Side-chain replacements in an antibody Fv modelled against the toxin RelE

The surface covered by the binder spans several strands of the target, an acidic turn between two of them, and parts of the neighbouring helices and C-terminal tail. The target is the addiction module toxin RelE from Alphaproteobacteria, and the binder is an antibody Fv. All structures and binding outcomes here are computed predictions, not assay measurements.

Target sequence: MKIVRTRRYLKDLKRIRATEAKVAALHASIVANPAAGDVVIGLKGVRKIRFPLGNKGKSGGGRAVYLLMIGDDVAVMLKAYAKNEQADLSADDCKAIFSAIKEMTDD

Starting design: VH: EVQLVESGGGLVQPGGSLRLSCAASGYTFSSYSMHWVRQAPGKGLEWVARVDTYSGTTSYNQKFKGRFTLSVDNSKNTAYLQMNSLRAEDTAVYYCARSVLGWWGQGTLVTVSS VL: DIQMTQSPSSLSASVGDRVTITCRSSQSIDNPFSLDELHWYQQKPGKAPKLLIYTADQLQSGVPSRFSGSGSGTDFTLTISSLQPEDFATYFCSQGFFHGITFGQGTKVEIK

Predicted complex (target, then binder):
């Protein structure tokens, strides 16, 4: 399975200060079990998965959002955020994700 | 190991029909999509179609819609490209691919000539 | 329909040369998440295409590091930093992942 990293996702990882080790572990967990993330209702094929961000002083850790195209053996990493940054995806996030999925998957 | 083997190519007259097969092995066939891509002799690559092997849902290059039909038989781990109303410009090597970013077969030659 | 235009159509080069091939799309292939769905392939006579670079700049596993990709939006470049004897081949770009895939016309790299 290929982990495809969008530039938005890479920018998010830098903003939330996700370490290379934490990110590598996250991607390995998705490769090992692509369907492990929770389904995002209203965004077909999109999943949200928790991952640790820090050792101490941070609670809740990080969230990563990805489009799972299991039939094409690809997970497209769309967004990451810290729990203390956002409780969940914003309406603007969902609109942007929906639009991107339509462009990638619709005839 | 993943293997994709195309077959069913050959010589056919204009207006004729031909069915290509892509036999897959070394993975769970129904879990992965299948593409067809063609290459006319001495020319570039042209995407033909994609099928979701589980649901049978298809997507076509509009150039071929109505003439070519992509289907699957999960009991045989095989995808099919039914080509109708063939023309000389359909002469090409036809490849199947599990993903355009992944595994490609070696191709089968289709020649449309009088 | 997104058209992909490669240049040059062919080039002659010597072993050790730096080679650059360009690919231009008829419209931007960016999306709201800044993912360029542009890929590069190598094809040798009688063989299926082999993936080199995916999503503009990601090196495929097992591909030598002398291959690199760059660009965004409409203009993309494949670079071979030091051409080797096995690199004489035809190179194609493509856009798209899952549907509506289109390929460039190809660039033939020949020995000088």
């Amino acid at each position: 399975m290929k982990i495809v990293r969008t530039r938005r996702y890479l920018k998010d990882l830098k903003r939330i200060r996700a370490t290379e080790a934490k990110v590598a572990a996250l991607h390995a967990s998705i490769v090992a079990n692509p369907a492990a993330g929770d389904v995002v209702i209203g965004l077909k094929g999109v999943r949200k998965i928790r991952f640790p961000l820090g050792n101490k002083g941070k609670s809740g850790g990080g969230r990563a959002v990805y489009l799972l195209m299991i039939g094409d053996d690809v997970a497209v990493m769309l967004k990451a955020y810290a729990k203390n940054e956002q409780a969940d995806l914003s309406a603007d996030d969902c609109k942007a994700i929906f639009s991107a999925i339509k462009e990638m998957t619709d005839d | 190991e993943v293997q994709l083997v195309e077959s069913g190519g050959g010589l056919v007259q204009p207006g004729g029909s031909l069915r290509l097969s892509c036999a897959a092995s070394g993975y769970t066939f129904s879990s992965y999509s299948m593409h067809w891509v063609r290459q006319a002799p001495g020319k570039g690559l042209e995407w033909v179609a994609r099928v979701d092997t589980y649901s049978g849902t298809t997507s076509y290059n509009q150039k071929f819609k109505g003439r070519f039909t992509l289907s699957v038989d999960n009991s045989k781990n095989t995808a099919y490209l039914q080509m109708n109303s063939l023309r000389a410009e359909d002469t090409a090597v036809y490849y199947c691919a599990r993903s355009v970013l992944g595994w490609w077969g070696q191709g089968t030659l289709v020649t449309v000539s009088s | 329909d997104i058209q992909m235009t490669q240049s040059p159509s062919s080039l002659s080069a010597s072993v050790g040369d730096r080679v650059t091939i360009t690919c231009r799309s008829s419209q931007s292939i960016d999306n709201p998440f800044s993912l360029d769905e542009l890929h590069w392939y190598q094809q040798k006579p009688g063989k299926a295409p082999k993936l080199l670079i995916y999503t503009a700049d990601q090196l495929q596993s097992g591909v030598p590091s002398r291959f690199s990709g760059s660009g965004s939006g409409t203009d993309f470049t494949l670079t071979i930093s030091s051409l080797q004897p096995e690199d004489f081949a035809t190179y194609f770009c493509s856009q798209g992942f899952f549907h509506g895939i289109t390929f460039g016309q190809g660039t033939k790299v020949e020995i000088k």

Binder residues carry H: for the heavy chain or L: for the light chain, and residues without a prefix belong to the target. Numbering is sequential along each chain. Each mutant is made from, and compared with, the best design so far, called the working design.

In the presence of H:H35→I and L:F97→Y, predicted binding is greatly diminished. In the starting design, H:H35 in CDR-H1 grazes D72, and L:F97 in CDR-L3 rests on V4. The mutant cannot be placed reliably on the target, so its contacts are unknown. A hydroxyl may be unwelcome beside nonpolar V4, but either replacement could be responsible. The starting design is retained.

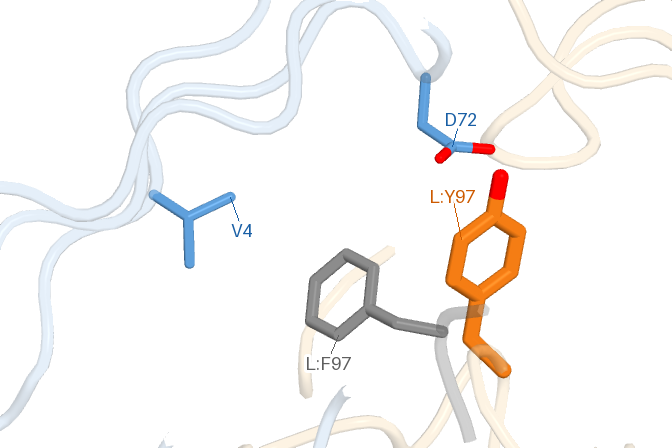
L:F97→Y is laid onto the earlier pose near V4 and D72, with the old side chain gray, the new one orange and target residues blue. Here and below, any dashes link polar atoms that lie close in one sampled model; the text goes by what most predictions agree on, which may be fewer bonds.

For the mutant with H:R50→L and L:F33→Y, we expect much weaker binding than for the working design. H:R50 in CDR-H2 forms a salt bridge with D72, which leucine cannot do. L:F33 in CDR-L1 lies in a largely nonpolar patch including L78, A96, I97 and A100, where a hydroxyl may be costly to bury. No dependable complex emerges, and neither replacement is kept.

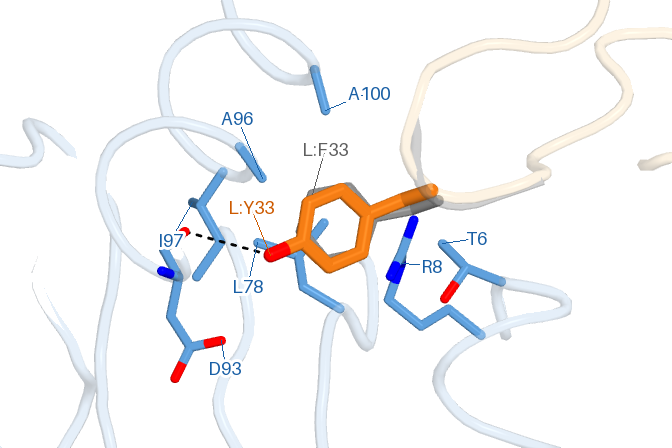
L:F33→Y is shown with T6, R8, L78, A96, I97 and A100.

Taken together, H:R50→F and L:L35→M amount to a large predicted loss for binding. Phenylalanine offers no charge to pair with D72, and methionine puts a more flexible chain where the CDR-L1 leucine meets V4 and T6. The mutant's position on the target is uncertain, and it is set aside.

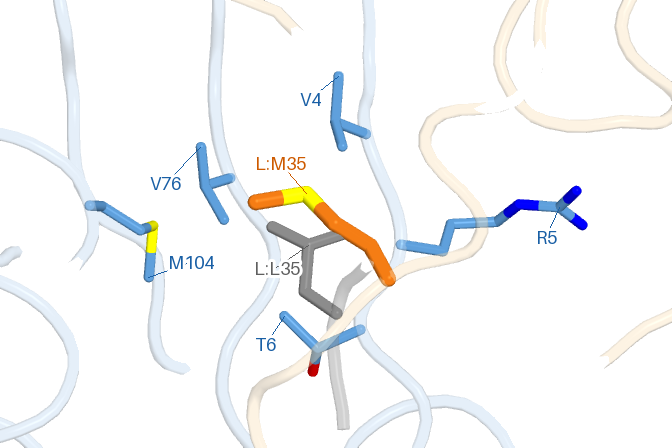
L:L35→M is shown with V4, R5, T6, V76 and M104.

The effect of H:R50→H, L:D36→A and L:E37→I is to lower predicted affinity sharply. In CDR-L1, L:D36 pairs with R7 and L:E37 brushes M104. Alanine cannot keep the R7 salt bridge, and histidine, shorter than arginine and mostly neutral, is probably a poor partner for D72. No reliable pose is available to check this, and the working design stands.

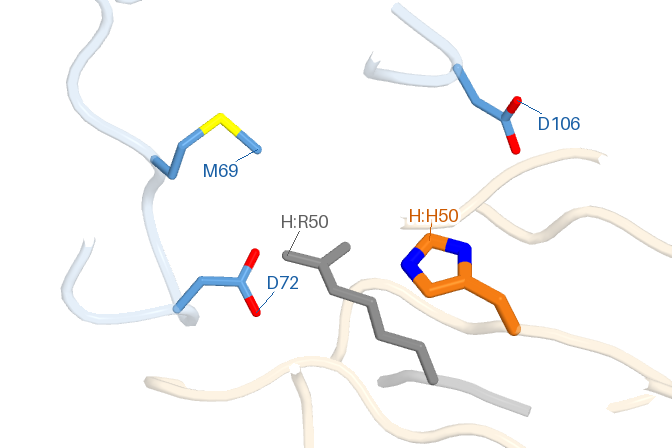
H:R50→H is shown with M69, D72 and D106.

With H:R50→N and L:D57→Y present, modelled binding falls steeply. L:D57 in CDR-L2 has only marginal contact with R7, and the mutant again lacks a well-defined placement. The repeated losses when H:R50 is replaced suggest that its long, positive side chain matters, although other replacements accompany it each time. Neither change is carried forward.

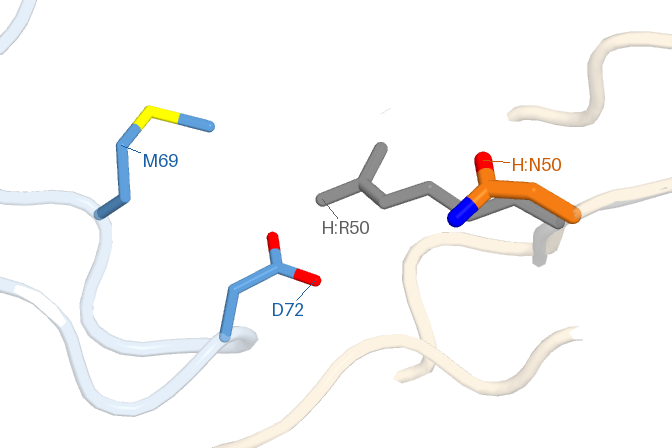
H:R50→N is laid onto the earlier pose near M69 and D72.

For the mutant with H:G102→D, L:I29→D and L:D36→Y, we expect stronger binding than for the working design. In CDR-H3, H:D102 forms a salt bridge with K2 where glycine has no steady contact. The CDR-L1 changes look less helpful, since L:D29 brings negative charge near E103 and L:Y36 gives up the salt bridge with R7. Nearby, L:S34 also loses its hold on R7. CDR-H1, however, gains hydrogen bonds, from the H:S31 backbone to those of D72 and D73 and from H:Y32 to D73. The heavy-chain gains may outweigh the light-chain losses, though no single replacement can be credited. All three enter the working design.

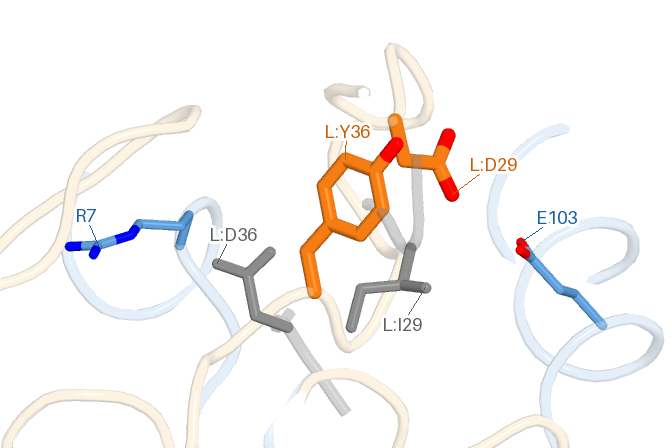
L:D36→Y and L:I29→D are shown with R7 and E103.

The pair H:R50→N and H:Y54→W represents a large loss in computed binding. Within CDR-H2, it removes the charge facing D72 and enlarges the ring that leans on I70. The mutant has no trustworthy pose, in line with the earlier H:R50 replacements, so it says little about tryptophan itself. It is discarded.

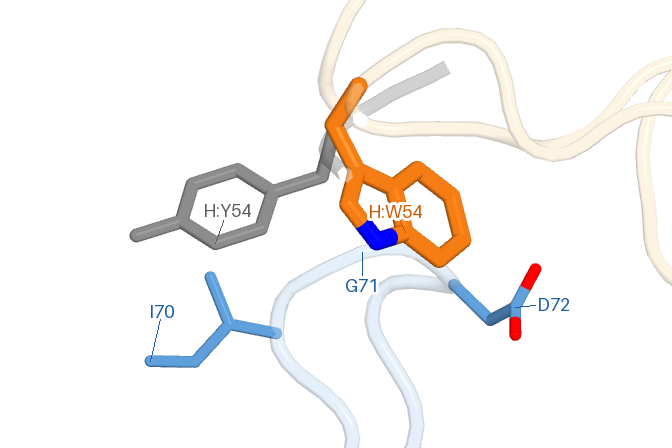
H:Y54→W is shown with I70, G71 and D72.

Introducing H:D52→N, H:V100→T and L:G100→P raises predicted affinity. H:D52 in CDR-H2 sits close to the like charge of D72, and the similarly shaped but neutral asparagine plausibly relieves that repulsion while only skimming G71 and D106. In CDR-H3, threonine exchanges valine's packing against K2 for light contact with K2 and V74. L:P100 in CDR-L3 has no steady target contact, like the glycine before it, but may stiffen the loop. Along the target's tail, H:R50 and H:T57 gain contacts with D106 as H:S59 and L:H99 lose theirs with D107. This mutant becomes the working design.

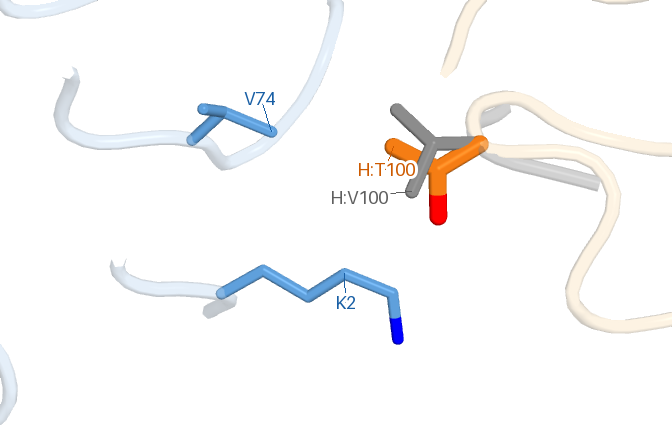
H:V100→T is shown with K2 and V74.

In the presence of H:S30→A, H:S33→W and H:T57→S, predicted binding is diminished. H:S33 in CDR-H1 hydrogen-bonds to G71 and D72, whereas tryptophan lies against M69 and T105. The H:R50 salt bridge with D72 and the CDR-H1 hydrogen bonds to D73 disappear, suggesting that the bulky ring displaces the acidic turn. H:A30 also loses a faint contact with G71, and H:S57 in CDR-H2 gives up packing against D106. The working design is unchanged.

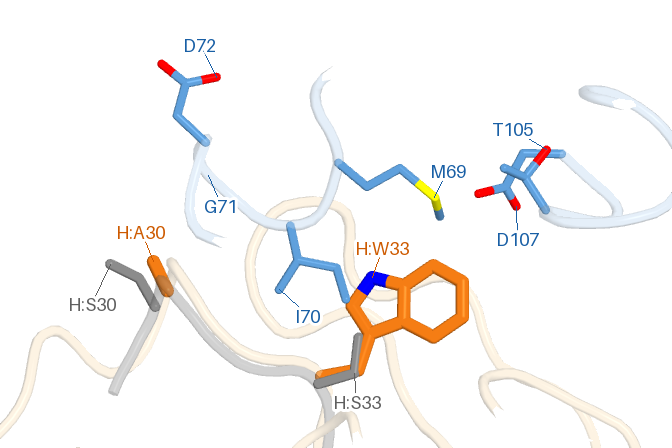
H:S33→W and H:S30→A are shown with M69, G71, D72 and T105.

For the mutant with H:Y32→Q, L:S34→G and L:L35→G, expected binding is far weaker than the working design's. Glutamine preserves the CDR-H1 tyrosine's hydrogen bond and packing with D73, and L:G34 gains a backbone hydrogen bond with R7. L:G35, however, has no side chain to fill leucine's place against V4, T6, V76 and M104. Lost nonpolar packing and a looser CDR-L1 are likely contributors. The mutant is dropped.

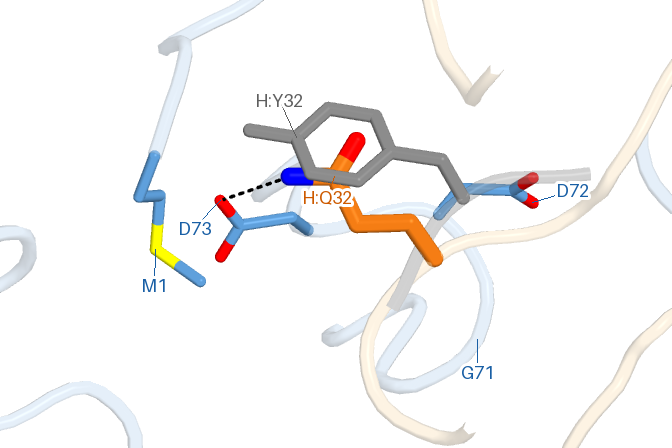
H:Y32→Q is shown with M1, G71, D72 and D73.

Together, H:S33→A and L:E37→Q are a predicted gain for binding. Alanine keeps the backbone hydrogen bond with G71 but gives up the serine hydroxyl's bonds to G71 and D72. Glutamine just reaches M104, where glutamate has no steady contact. These contacts do not readily explain the gain, although removing a negative charge near the target's acidic C-terminal region may help. Both replacements join the working design.

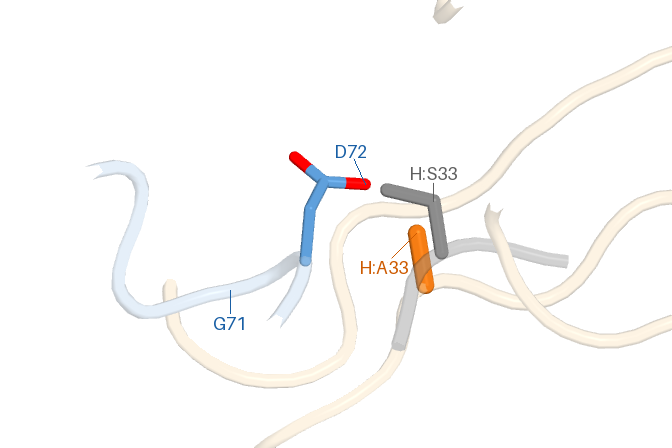
H:S33→A is shown with G71 and D72.

Combining H:A33→T, H:Y54→L and L:F98→W lowers modelled affinity by a wide margin. Threonine and tryptophan each add a hydrogen bond to D72, yet H:S99 loses its own, and H:S31 loses its backbone bonds with D72 and D73. Leucine does not hold I70, and the CDR-L3 tryptophan keeps phenylalanine's contacts with M69 and M104 but not V74. Larger side chains may crowd the turn out of position. None is retained.

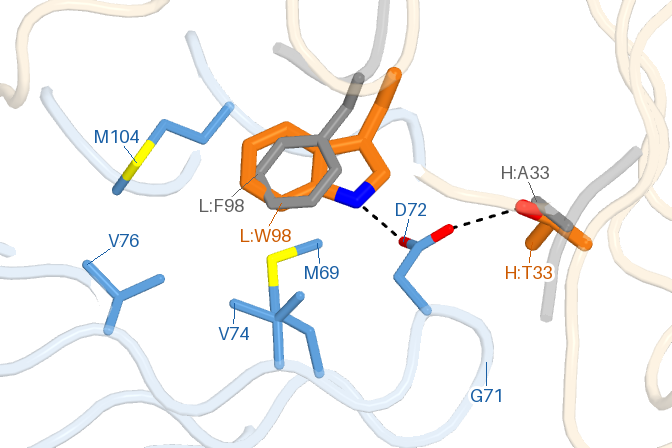
L:F98→W and H:A33→T are shown with M69, G71, D72, V74 and M104.

With H:S31→R, H:S99→N and L:D29→P in place, predicted binding is much reduced. Arginine forms a salt bridge with D73, but the backbone pairing at that position is gone. In CDR-H3, asparagine bonds to the backbone of D72 instead of its carboxylate. Proline, which restricts the backbone, loses the hydrogen bond between L:D29 and R7. The new charge pair apparently cannot offset these changes, and the working design stands.

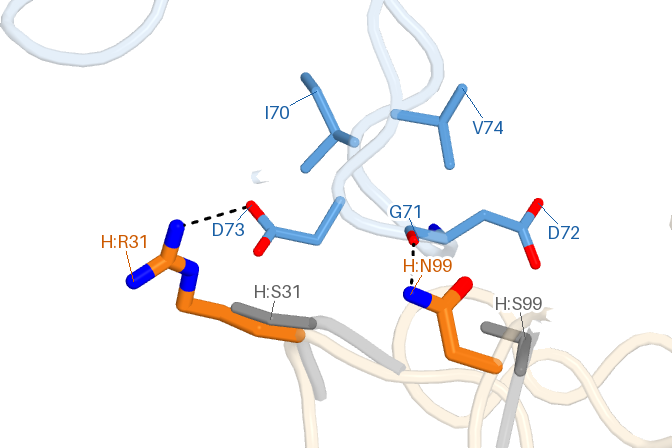
H:S31→R and H:S99→N are shown with target residues I70 through V74.

For the mutant with H:Y32→F, H:Y54→D and L:F97→A, we expect binding to be much weaker than the working design's. Phenylalanine still lies against D73 but lacks the hydroxyl that bonds to it. Aspartate loses the I70 contact and adds negative charge near an acidic surface, while alanine is too short to cover V4 and V74. Each replacement removes an interaction, so all may contribute, and none is kept.

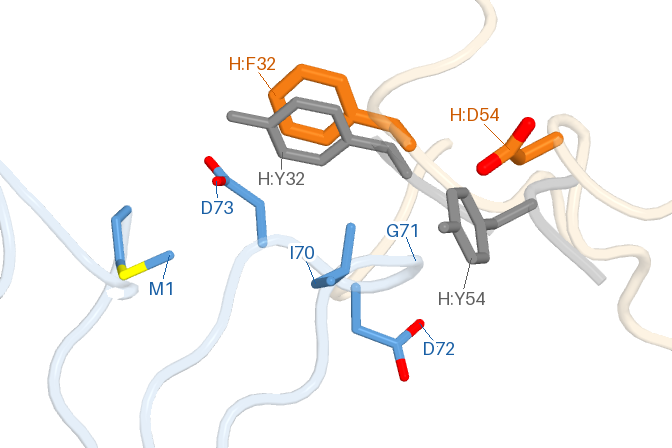
H:Y32→F and H:Y54→D are shown with I70, G71, D72 and D73.

The set H:N52→D, L:D29→I and L:L35→E amounts to a large predicted loss. The first two restore starting residues, including the acid near D72. The third puts a carboxylate where leucine nestles among V4, R5, T6, V76 and M104, and burying a charge in that mostly nonpolar site is probably costly. The complex is too uncertain to assign new contacts, and the mutant is set aside.

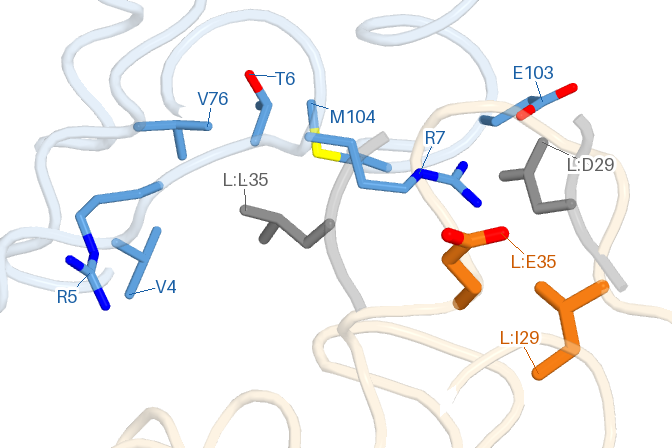
L:L35→E and L:D29→I are laid onto the earlier pose near V4, R7, V76, E103 and M104.

Introducing H:D102→S, L:D29→S and L:Q58→E leaves predicted affinity about the same. H:S102 loses the salt bridge with K2, while L:E58 in CDR-L2 turns a hydrogen bond with R5 into a salt bridge. L:S29 gives up the backbone bond to R7 but replaces the like-charge approach to E103 with a hydrogen bond. Gains and losses plausibly cancel, and the working design stays as it is.

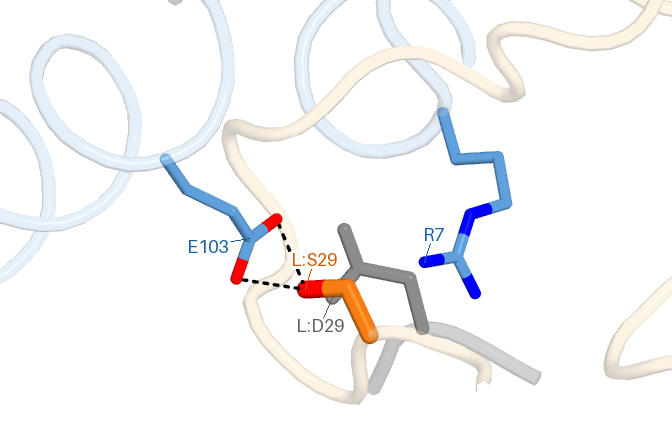
L:D29→S is shown with R7 and E103.

In the presence of L:D30→E and L:Y54→S, computed binding is greatly diminished. The CDR-L1 acid only grazes R7 at either length. The framework residue L:Y54 lays its ring against K2 and V4, whereas serine makes no steady contact. Loss of this aromatic cover is the likelier cause, and neither replacement is adopted.

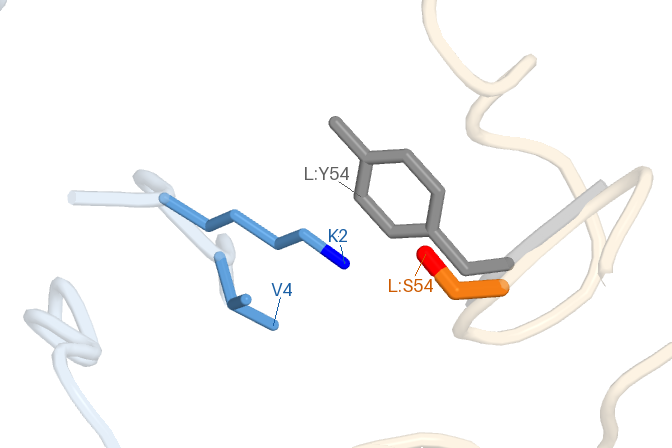
L:Y54→S is shown with K2 and V4.

For the mutant with H:S99→I and L:N31→H, we expect far weaker binding than for the working design. Isoleucine stays against D72 but cannot supply serine's hydrogen bond to the carboxylate. In CDR-L1, histidine bonds to E103 and loses asparagine's hydrogen bonds with R7 and A96, along with its contact with A100. Both sites seem to suit small polar residues, though their effects are not separated. The mutant is not kept.

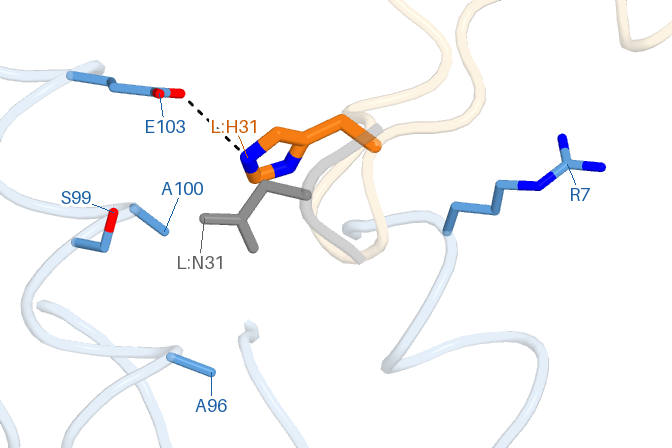
L:N31→H is shown with R7, A96, S99, A100 and E103.

The best design overall carries H:S33→A, H:D52→N, H:V100→T, H:G102→D, L:I29→D, L:D36→Y, L:E37→Q and L:G100→P. It is predicted to bind far better than the starting design, and its interface is modelled with moderate confidence.

Final design: VH: EVQLVESGGGLVQPGGSLRLSCAASGYTFSSYAMHWVRQAPGKGLEWVARVNTYSGTTSYNQKFKGRFTLSVDNSKNTAYLQMNSLRAEDTAVYYCARSTLDWWGQGTLVTVSS VL: DIQMTQSPSSLSASVGDRVTITCRSSQSDDNPFSLYQLHWYQQKPGKAPKLLIYTADQLQSGVPSRFSGSGSGTDFTLTISSLQPEDFATYFCSQGFFHPITFGQGTKVEIK

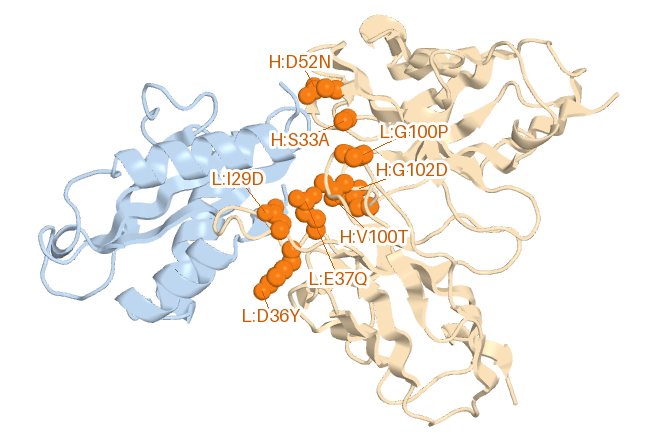
The whole final complex is shown with the target pale blue, the binder pale orange and side chains that differ from the start as orange spheres.

The predictions favor a binder that fits closely around the target's G71–D73 turn. This means a long positive side chain at H:R50 and a small hydrogen-bond donor at H:S99 for D72, a donor at H:Y32 for D73, and undisturbed backbone pairing at H:S31 and the small H:A33. Beside them, neutral H:N52 and the ring of H:Y54 against I70 appear suitable. Across the strands and helices, the predictions favor nonpolar or aromatic side chains at L:F33, L:L35, L:Y54, L:F97 and L:F98, with a compact amide at L:N31. An acid facing the basic N-terminal strand also seems useful, whether at H:D102 for K2 or, possibly, L:E58 for R5.

Because every mutant combines replacements, these preferences are inferences. The predictions argue against removing H:R50, adding bulk or negative charge beside the acidic turn, and shrinking or charging the side chains that cover V4. They also caution against trading established backbone pairing and nonpolar packing for an extra hydrogen bond or salt bridge.